Interviewer: The target is nuclear transport factor 2 from Schizosaccharomyces pombe, and the site is a mostly helical patch of its surface. The binder is an antibody Fv.

Target sequence: MADYNALATQFTQFYYQTFDSDRSQLSSLYREESMLSFEGAQLQGTKAIVEKLVSLPFQRVQHRISTLDAQPTGTTGSVIVMVTGELLLDEEQMAQRYSQVFHLVNNNGNYYVLNDLFRLNYG

Starting design: VH: QVQLQQWGAGLLKPSETLSLTCAVYGGSIDGHILSWIRQPPGKGLEWIGEIFVGVPRNYNPSLKSRVTMSVDTSKNQFSLKVSSVTAADTAVYFCARNRSRSYEDIVWGKGTTVTVSS VL: QSVLTQPPSASGTPGQRVSISCSGSSSNIGRSRVWWYQQLPGTAPKLLIFSNDQRPSGVPDRFSGSKSGTSASLAISGLRSEDEADYYCAAYDSSESAIVFGTGTKVTVL

Folding the sequences together gives this model.
Amino acid sequence: MADYNALATQFTQFYYQTFDSDRSQLSSLYREESMLSFEGAQLQGTKAIVEKLVSLPFQRVQHRISTLDAQPTGTTGSVIVMVTGELLLDEEQMAQRYSQVFHLVNNNGNYYVLNDLFRLNYG
Amino acid sequence: QVQLQQWGAGLLKPSETLSLTCAVYGGSIDGHILSWIRQPPGKGLEWIGEIFVGVPRNYNPSLKSRVTMSVDTSKNQFSLKVSSVTAADTAVYFCARNRSRSYEDIVWGKGTTVTVSS
Amino acid sequence: QSVLTQPPSASGTPGQRVSISCSGSSSNIGRSRVWWYQQLPGTAPKLLIFSNDQRPSGVPDRFSGSKSGTSASLAISGLRSEDEADYYCAAYDSSESAIVFGTGTKVTVL
């Protein structure tokens, strides 16, 4: 199936459902070659990426997607996804806006995140 | 309240394919994690795999060469197939549904006993 | 496949406290949250504890969970005859990308 929009939407929903309920389970979505840029800090590999995400200083989080754009990245079924949205952290009343880019690589029908770029949006 | 009803053939011969279906009532399968778990007689629980609609399946590595899970969204159902069964596949098979990875909202089916004759 | 290790049995008299250990590794309990199931004979498992130490609605507060390092524990205080059941811990194992269950503990009320 070449419906990259449906894939991107459902994968991103799966990613944020996992992140928001138990982000330690995201390890299955990264590989040793995966990279995360989180507010400019760069990390590589499943262990480093998941340790960073688990260490983030909040107990509760909810992602709310505002926009999602997707495109294929070549002919192999890989997809780039750009998400803009809002984060609600702990008891904060004001949502923080963010942007995130996922590069989803197809490995025999199993997708994983090869590249992950995350930024809070301040203006 | 969400309820799961499961069915399938309960008696199989070696080399046959086990096939079970689980229907969800009172809630949707979309946006939820759908799982199969089995329990051999007198033994503990073994996770078989999970499915999230539109996302590739995740199967127990020890079983994945023989396991296929599928979804029928129009019927609000999901299914399990295990090929080339042996006596070791004799178990009670459960389906389950949750949204949260903390599993606080998990709902289980009542189980289906599958016996593989020798 | 990895499994979580539990004692095969535990017992107590009514009113006592019973604890069940669950031993794992850095790839499962050491990195992920633990949950616990109660299973009465002939029935599906019932969620008893999630997120290490939290109770779903309807589970009495005499059930409590904890986690330290690569191990977890379920405690049943004020033991009652209806607590006689099998108990299983569970966790996500990141090295196998799979849910792993404990070997199970049969609790007997004397």
């Amino acid at each position: 199936m070449a419906d990259y929009n449906a894939l991107a939407t459902q994968f991103t929903q799966f990613y944020y459902q996992t992140f928001d309920s138990d982000r330690s389970q995201l390890s299955s979505l990264y590989r040793e070659e995966s990279m995360l840029s989180f507010e400019g800090a760069q990390l590589q590999g499943t262990k480093a990426i998941v340790e960073k995400l688990v260490s983030l200083p909040f107990q509760r989080v909810q992602h709310r997607i505002s926009t999602l754009d997707a495109q294929p990245t070549g002919t192999t079924g890989s997809v780039i996804v750009m998400v803009t949205g809002e984060l609600l952290l702990d008891e904060e009343q004001m949502a923080q806006r963010y942007s995130q880019v996922f590069h989803l690589v197809n490995n025999n029908g199993n997708y994983y995140v090869l590249n992950d770029l995350f930024r809070l949006n301040y203006g | 309240q969400v309820q799961l009803q499961q069915w399938g053939a309960g008696l199989l011969k070696p080399s046959e394919t086990l096939s079970l279906t689980c229907a969800v009532y009172g809630g949707s399968i979309d946006g939820h994690i759908l799982s199969w778990i089995r329990q051999p007689p007198g033994k503990g629980l073994e996770w078989i795999g999970e499915i999230f609609v539109g996302v590739p399946r995740n199967y127990n590595p020890s079983l994945k060469s023989r396991v296929t899970m599928s979804v029928d969204t129009s019927k609000n159902q999901f299914s399990l197939k295990v090929s080339s069964v042996t006596a070791a596949d004799t178990a009670v098979y459960f389906c389950a549904r949750n949204r949260s990875r903390s599993y606080e909202d998990i709902v289980w089916g009542k189980g289906t006993t599958v016996t593989v004759s020798s | 496949q990895s499994v979580l290790t539990q004692p095969p049995s535990a017992s107590g008299t009514p009113g006592q406290r019973v604890s069940i250990s669950c031993s794992g590794s850095s790839s499962n309990i050491g990195r992920s949250r633990v949950w616990w199931y109660q299973q009465l004979p002939g029935t599906a498992p019932k969620l008893l504890i999630f997120s290490n130490d939290q109770r779903p609605s309807g589970v009495p507060d005499r059930f409590s969970g904890s986690k330290s390092g690569t191990s977890a524990s379920l405690a049943i205080s004020g033991l009652r005859s209806e607590d006689e059941a099998d108990y299983y811990c569970a966790a996500y194992d990141s090295s196998e990308s799979a849910i792993v269950f404990g070997t199970g503990t049969k609790v007997t009320v004397l």

How should I read your answers?

Designer: Every structure and outcome here is computed, not measured. Residues are numbered sequentially along each chain, not by an antibody scheme.

Interviewer: The first mutant pairs heavy-chain V55I with light-chain Y92F. Val55 rests on target Phe11 and Phe14, and Tyr92 on target Gln25. Does it lose affinity?

Designer: No, it is predicted to gain affinity, and becomes the working design. Both positions keep their contacts, while Ile55 adds target Leu29 and Phe92 adds target Ser24. Fuller nonpolar packing may explain this, though neither change can be credited alone.

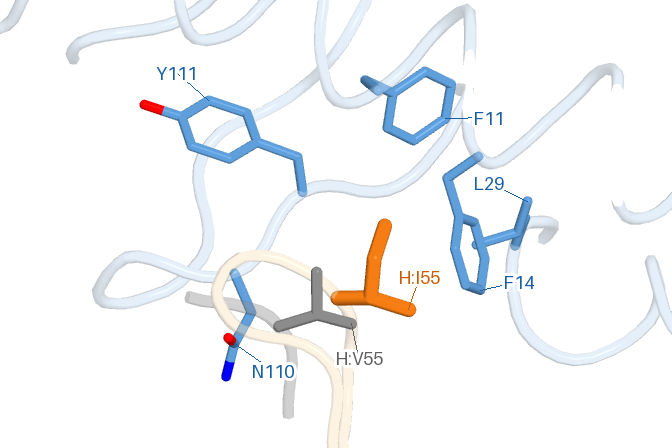
Heavy-chain V55I, with the old binder overlaid on the new pose, the old side chain gray, the new orange, and target Phe11, Phe14 and Leu29 blue. The close-ups each come from a single predicted structure, whose polar contacts are dashed; the description keeps to bonds found in a majority of the models.

Interviewer: Predict the consequence of heavy-chain G31L with light-chain D53E. Gly31 grazes target Gln10, and Asp53 has no stable contact.

Designer: Probably weaker engagement, so neither stays. Leu31 settles against Gln10 and Glu53 forms a salt bridge with target Arg60, but heavy-chain Phe52 loses Gln10 and heavy-chain Arg101 loses its hydrogen bond to target Thr18. The new contacts may displace more useful ones.

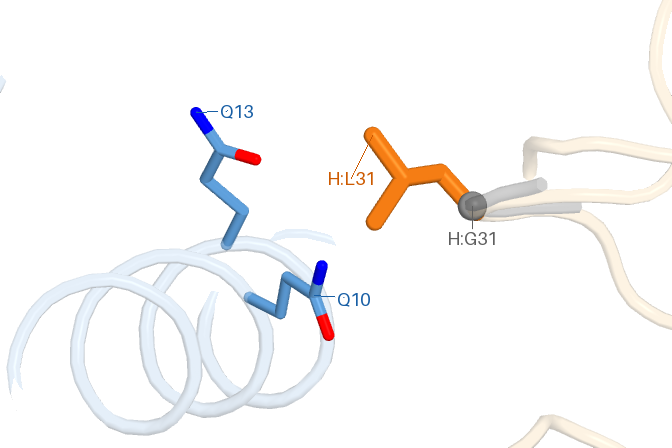
Heavy-chain G31L beside target Gln10 and Gln13.

Interviewer: Heavy-chain Ser100 brushes target Gln17 and Ser21. How would binding shift with S100T?

Designer: It would likely weaken sharply, so serine remains. Thr100 only skims Ser21, while heavy-chain Ile33, Phe52 and Gly54 lose contacts with target Phe14, Gln10 and Tyr111, respectively. Threonine's branching may reshape CDR-H3 and shift the neighboring loops.

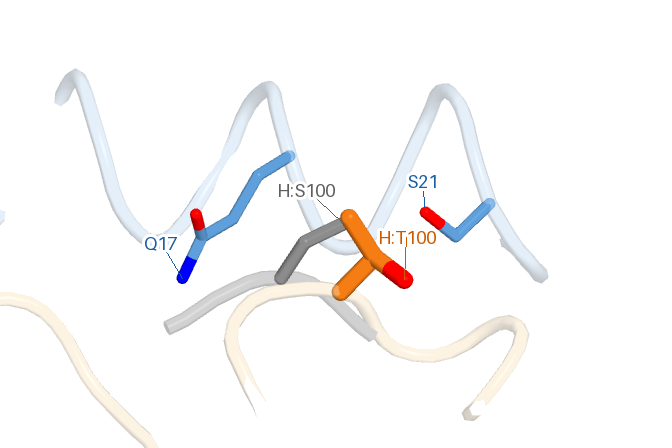
Heavy-chain S100T beside target Gln17 and Ser21.

Interviewer: Light-chain Arg33 lies against target Asp22, hydrogen-bonding to it through the backbone. It also bonds to target Gln59's backbone and sits near target Arg23. Is R33M bad news?

Designer: No, modestly good news: predicted binding rises slightly, and the change joins the working design. Methionine keeps both Asp22 contacts and gives up Gln59. Removing a positive charge beside Arg23 probably eases repulsion.

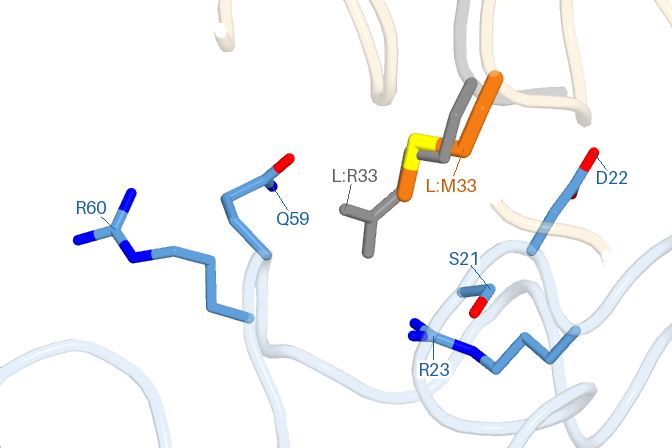
Light-chain R33M beside target Asp22, Arg23 and Gln59.

Interviewer: Light-chain Phe92 sits against target Ser24 and Gln25. What happens if I introduce F92Q?

Designer: Predicted binding decreases greatly, so phenylalanine stays. No reliable bound arrangement emerges, leaving no contacts to interpret. Flexible, polar glutamine may lack the broad packing face that both tyrosine and phenylalanine offer.

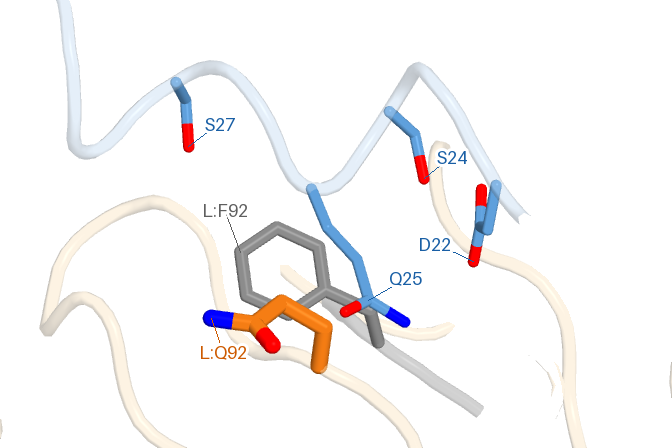
Light-chain F92Q with target Ser24 and Gln25.

Interviewer: Light-chain Arg31 forms a salt bridge with target Glu51. What is the expected effect of R31Y?

Designer: It is expected to have little effect, and the working design keeps arginine. Tyrosine hydrogen-bonds to Glu51 and lies against both it and target Val54, which plausibly makes up for the lost charge pair.

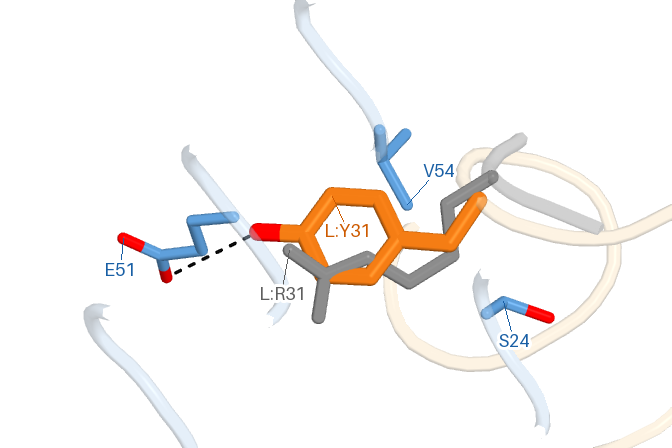
Light-chain R31Y beside target Glu51 and Val54.

Interviewer: Heavy-chain Arg99 makes only glancing contact with target Gln17. Does the R99N mutant lose affinity?

Designer: Yes, the predicted loss is large, so arginine stays. The mutant cannot be placed on the target with confidence. Arg99's faint contact doesn't explain this; perhaps the residue supports the shape of CDR-H3.

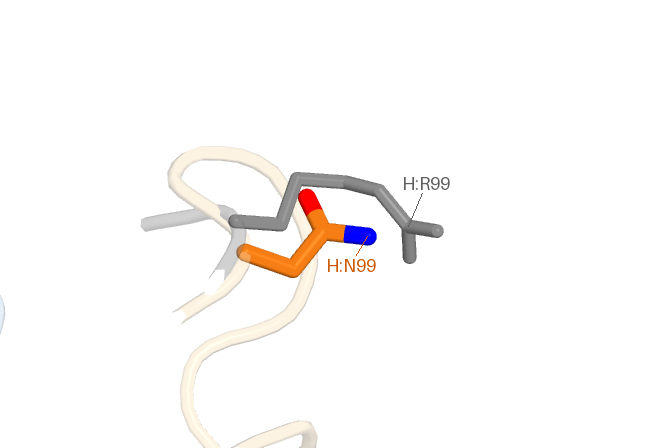
Heavy-chain R99N, with the old binder overlaid on the new pose and no target residue near enough to draw.

Interviewer: Heavy-chain Ile55 nestles among target Phe11, Phe14 and Leu29. Predict the consequence of I55Y.

Designer: Probably weaker engagement, so isoleucine remains. Tyrosine keeps those partners and adds target Tyr111, but heavy-chain Phe52 loses target Gln10 and heavy-chain Arg101 loses Phe14. The larger ring may fit only by nudging other residues out of place.

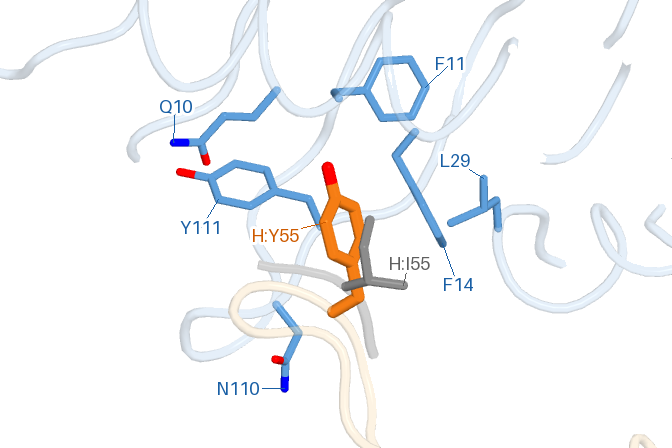
Heavy-chain I55Y beside target Phe11, Phe14, Leu29 and Tyr111.

Interviewer: Next door in CDR-H2, heavy-chain Pro56 touches target Asn110. How would binding shift with P56L?

Designer: It would probably strengthen greatly, and the change enters the working design. Leu56 presses against target Phe14 instead, and heavy-chain Asn58 gains a hydrogen bond to target Ser28. Heavy-chain Ile55 trades target Leu29 for Gln10, and the loop's backbone bond to target Tyr111 goes. Leucine likely covers the hydrophobic ring better, and removing proline may let the loop settle differently.

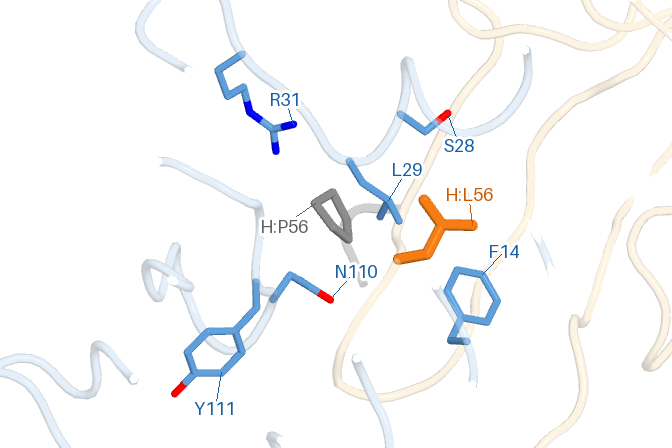
Heavy-chain P56L beside target Phe14, Ser28 and Asn110.

Interviewer: Heavy-chain Arg101 stretches across target Phe14, Thr18 and Gln25, hydrogen-bonding to Gln25 through side chain and backbone. Is R101Q bad news?

Designer: Yes, predicted binding suffers, so arginine stays. Glutamine hydrogen-bonds to Thr18 and Gln25 and still leans on Gln25, but no longer covers Phe14 or Thr18. Arginine's length seems to provide packing that polar bonds don't replace.

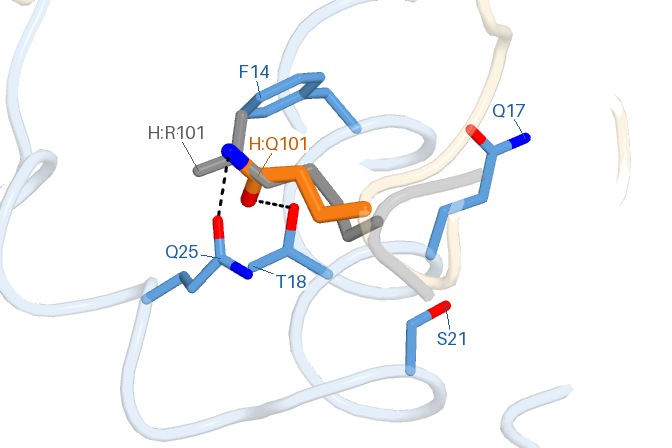
Heavy-chain R101Q beside target Phe14, Thr18 and Gln25.

Interviewer: Suppose I replace that same arginine through heavy-chain R101T and add light-chain S32N, where Ser32 hydrogen-bonds to target Ser24. What happens?

Designer: Predicted binding decreases steeply, and neither change is kept. The modelled complex is too uncertain to read. Threonine probably lacks the necessary reach, as glutamine seems to, but S32N may contribute too.

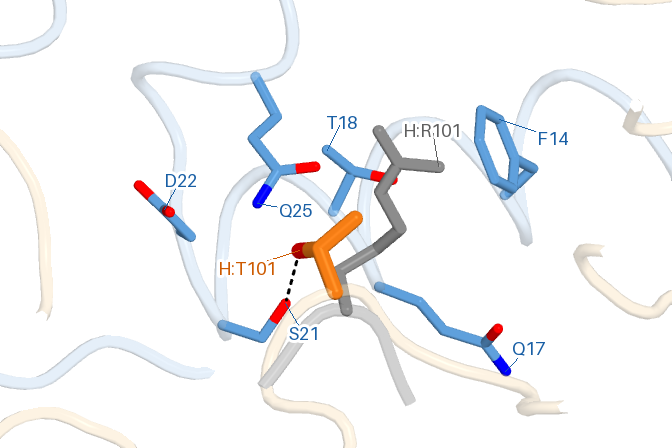
Heavy-chain R101T with target Phe14, Thr18 and Gln25.

Interviewer: What is the expected effect of heavy-chain R99H with S102G? Arg99 now makes a backbone hydrogen bond to target Gln17, and Ser102 just reaches target Ser21.

Designer: They are expected to diminish binding greatly, so both are dropped. His99 touches and hydrogen-bonds to Gln17, while Gly102 makes no lasting contact. Between them, Arg101 loses its packing against target Phe14 and Thr18 and its backbone bond to target Gln25. Either change could be unsettling the loop.

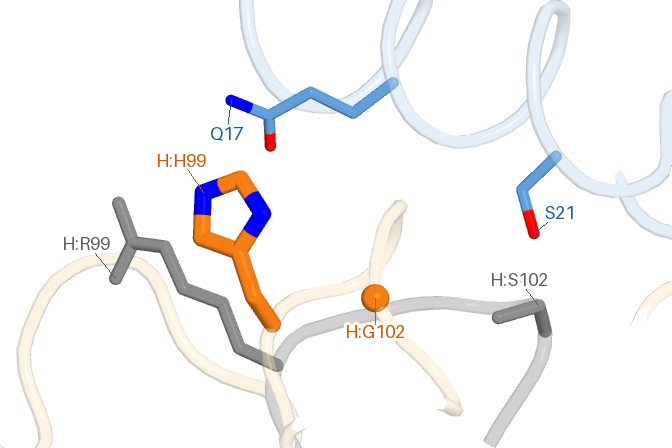
Heavy-chain R99H and S102G beside target Gln17 and Ser21.

Interviewer: Heavy-chain Leu56 rests on target Phe14. Does the L56R mutant lose affinity?

Designer: Yes, predicted affinity falls sharply, so leucine stays. Arginine leaves Phe14 for target Ser28 and Leu29, bonding to the backbones of target Ser28 and Tyr111, and comes close to target Arg31. Heavy-chain Ile55 also loses Phe14. Lost hydrophobic cover and charge repulsion probably outweigh the new bonds.

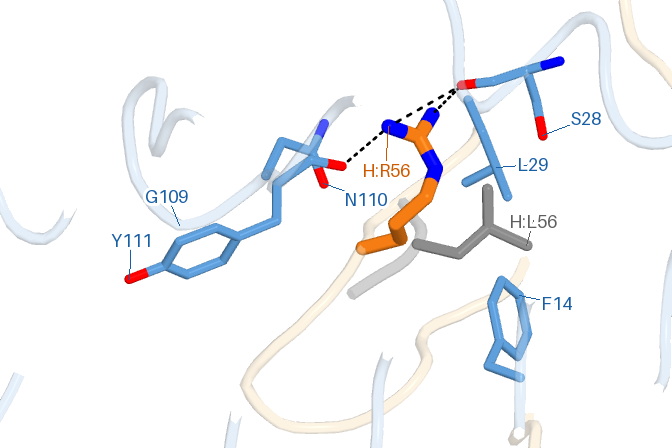
Heavy-chain L56R beside target Phe14, Ser28, Leu29 and Tyr111.

Interviewer: Light-chain Met33 meets target Asp22 through packing and a backbone hydrogen bond. Predict the consequence of M33Y.

Designer: Probably no real change in engagement, so methionine remains. Tyrosine keeps those contacts, touches target Ser21 and bonds to target Gln59's backbone, but heavy-chain Arg101 loses target Phe14. Gains and losses may cancel, and both residues avoid a positive charge near target Arg23.

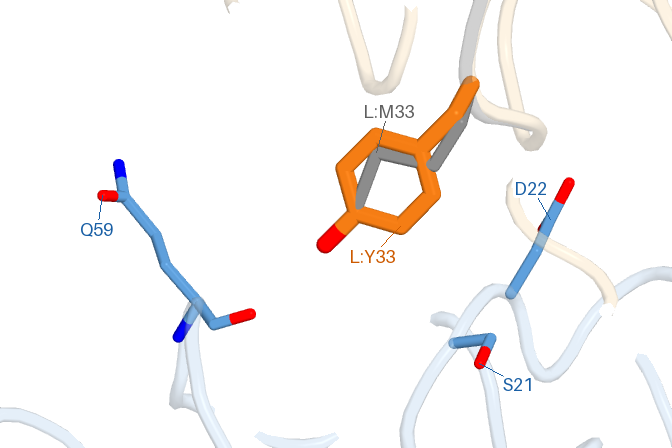
Light-chain M33Y beside target Ser21, Asp22 and Gln59.

Interviewer: Which design ranks best overall?

Designer: The one carrying heavy-chain V55I and P56L with light-chain R33M and Y92F. It is predicted to bind far better than the start, with a confidently modelled interface.

Its sequence: VH: QVQLQQWGAGLLKPSETLSLTCAVYGGSIDGHILSWIRQPPGKGLEWIGEIFVGILRNYNPSLKSRVTMSVDTSKNQFSLKVSSVTAADTAVYFCARNRSRSYEDIVWGKGTTVTVSS VL: QSVLTQPPSASGTPGQRVSISCSGSSSNIGRSMVWWYQQLPGTAPKLLIFSNDQRPSGVPDRFSGSKSGTSASLAISGLRSEDEADYYCAAFDSSESAIVFGTGTKVTVL

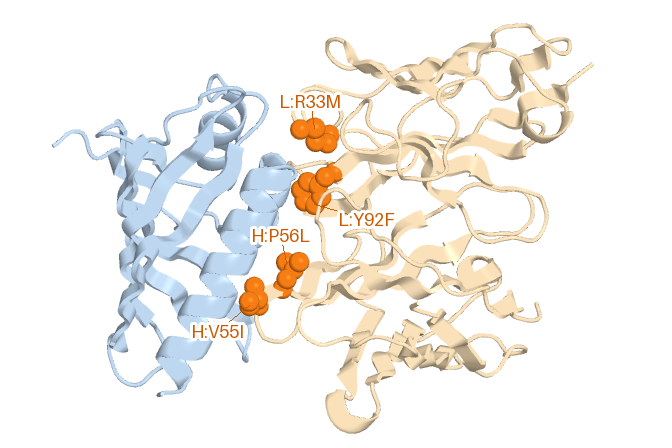
The whole final complex, with the target pale blue, the binder pale orange, and side chains that differ from the start as orange spheres.

Interviewer: What does this target want from a binder?

Designer: The predictions favor hydrophobic cover over target Phe14, supplied by heavy-chain Ile33, Phe52, Ile55 and Leu56, with medium-sized aliphatic side chains at 55 and 56. They also favor a long arginine at heavy-chain 101, spanning target Phe14, Thr18 and Gln25, with Arg99 and Ser100 preserved beside it despite their sparse contacts.

On the light chain, they favor an aromatic ring at 92 against target Ser24 and Gln25, and mildly prefer uncharged methionine or tyrosine at 33. Either arginine or tyrosine at 31 suits target Glu51.

They argue against positive charge near target Arg23 or Arg31, a bulky tyrosine at heavy-chain 55, shorter side chains at heavy-chain 101, and new hydrogen bonds that come at the cost of covering target Phe14.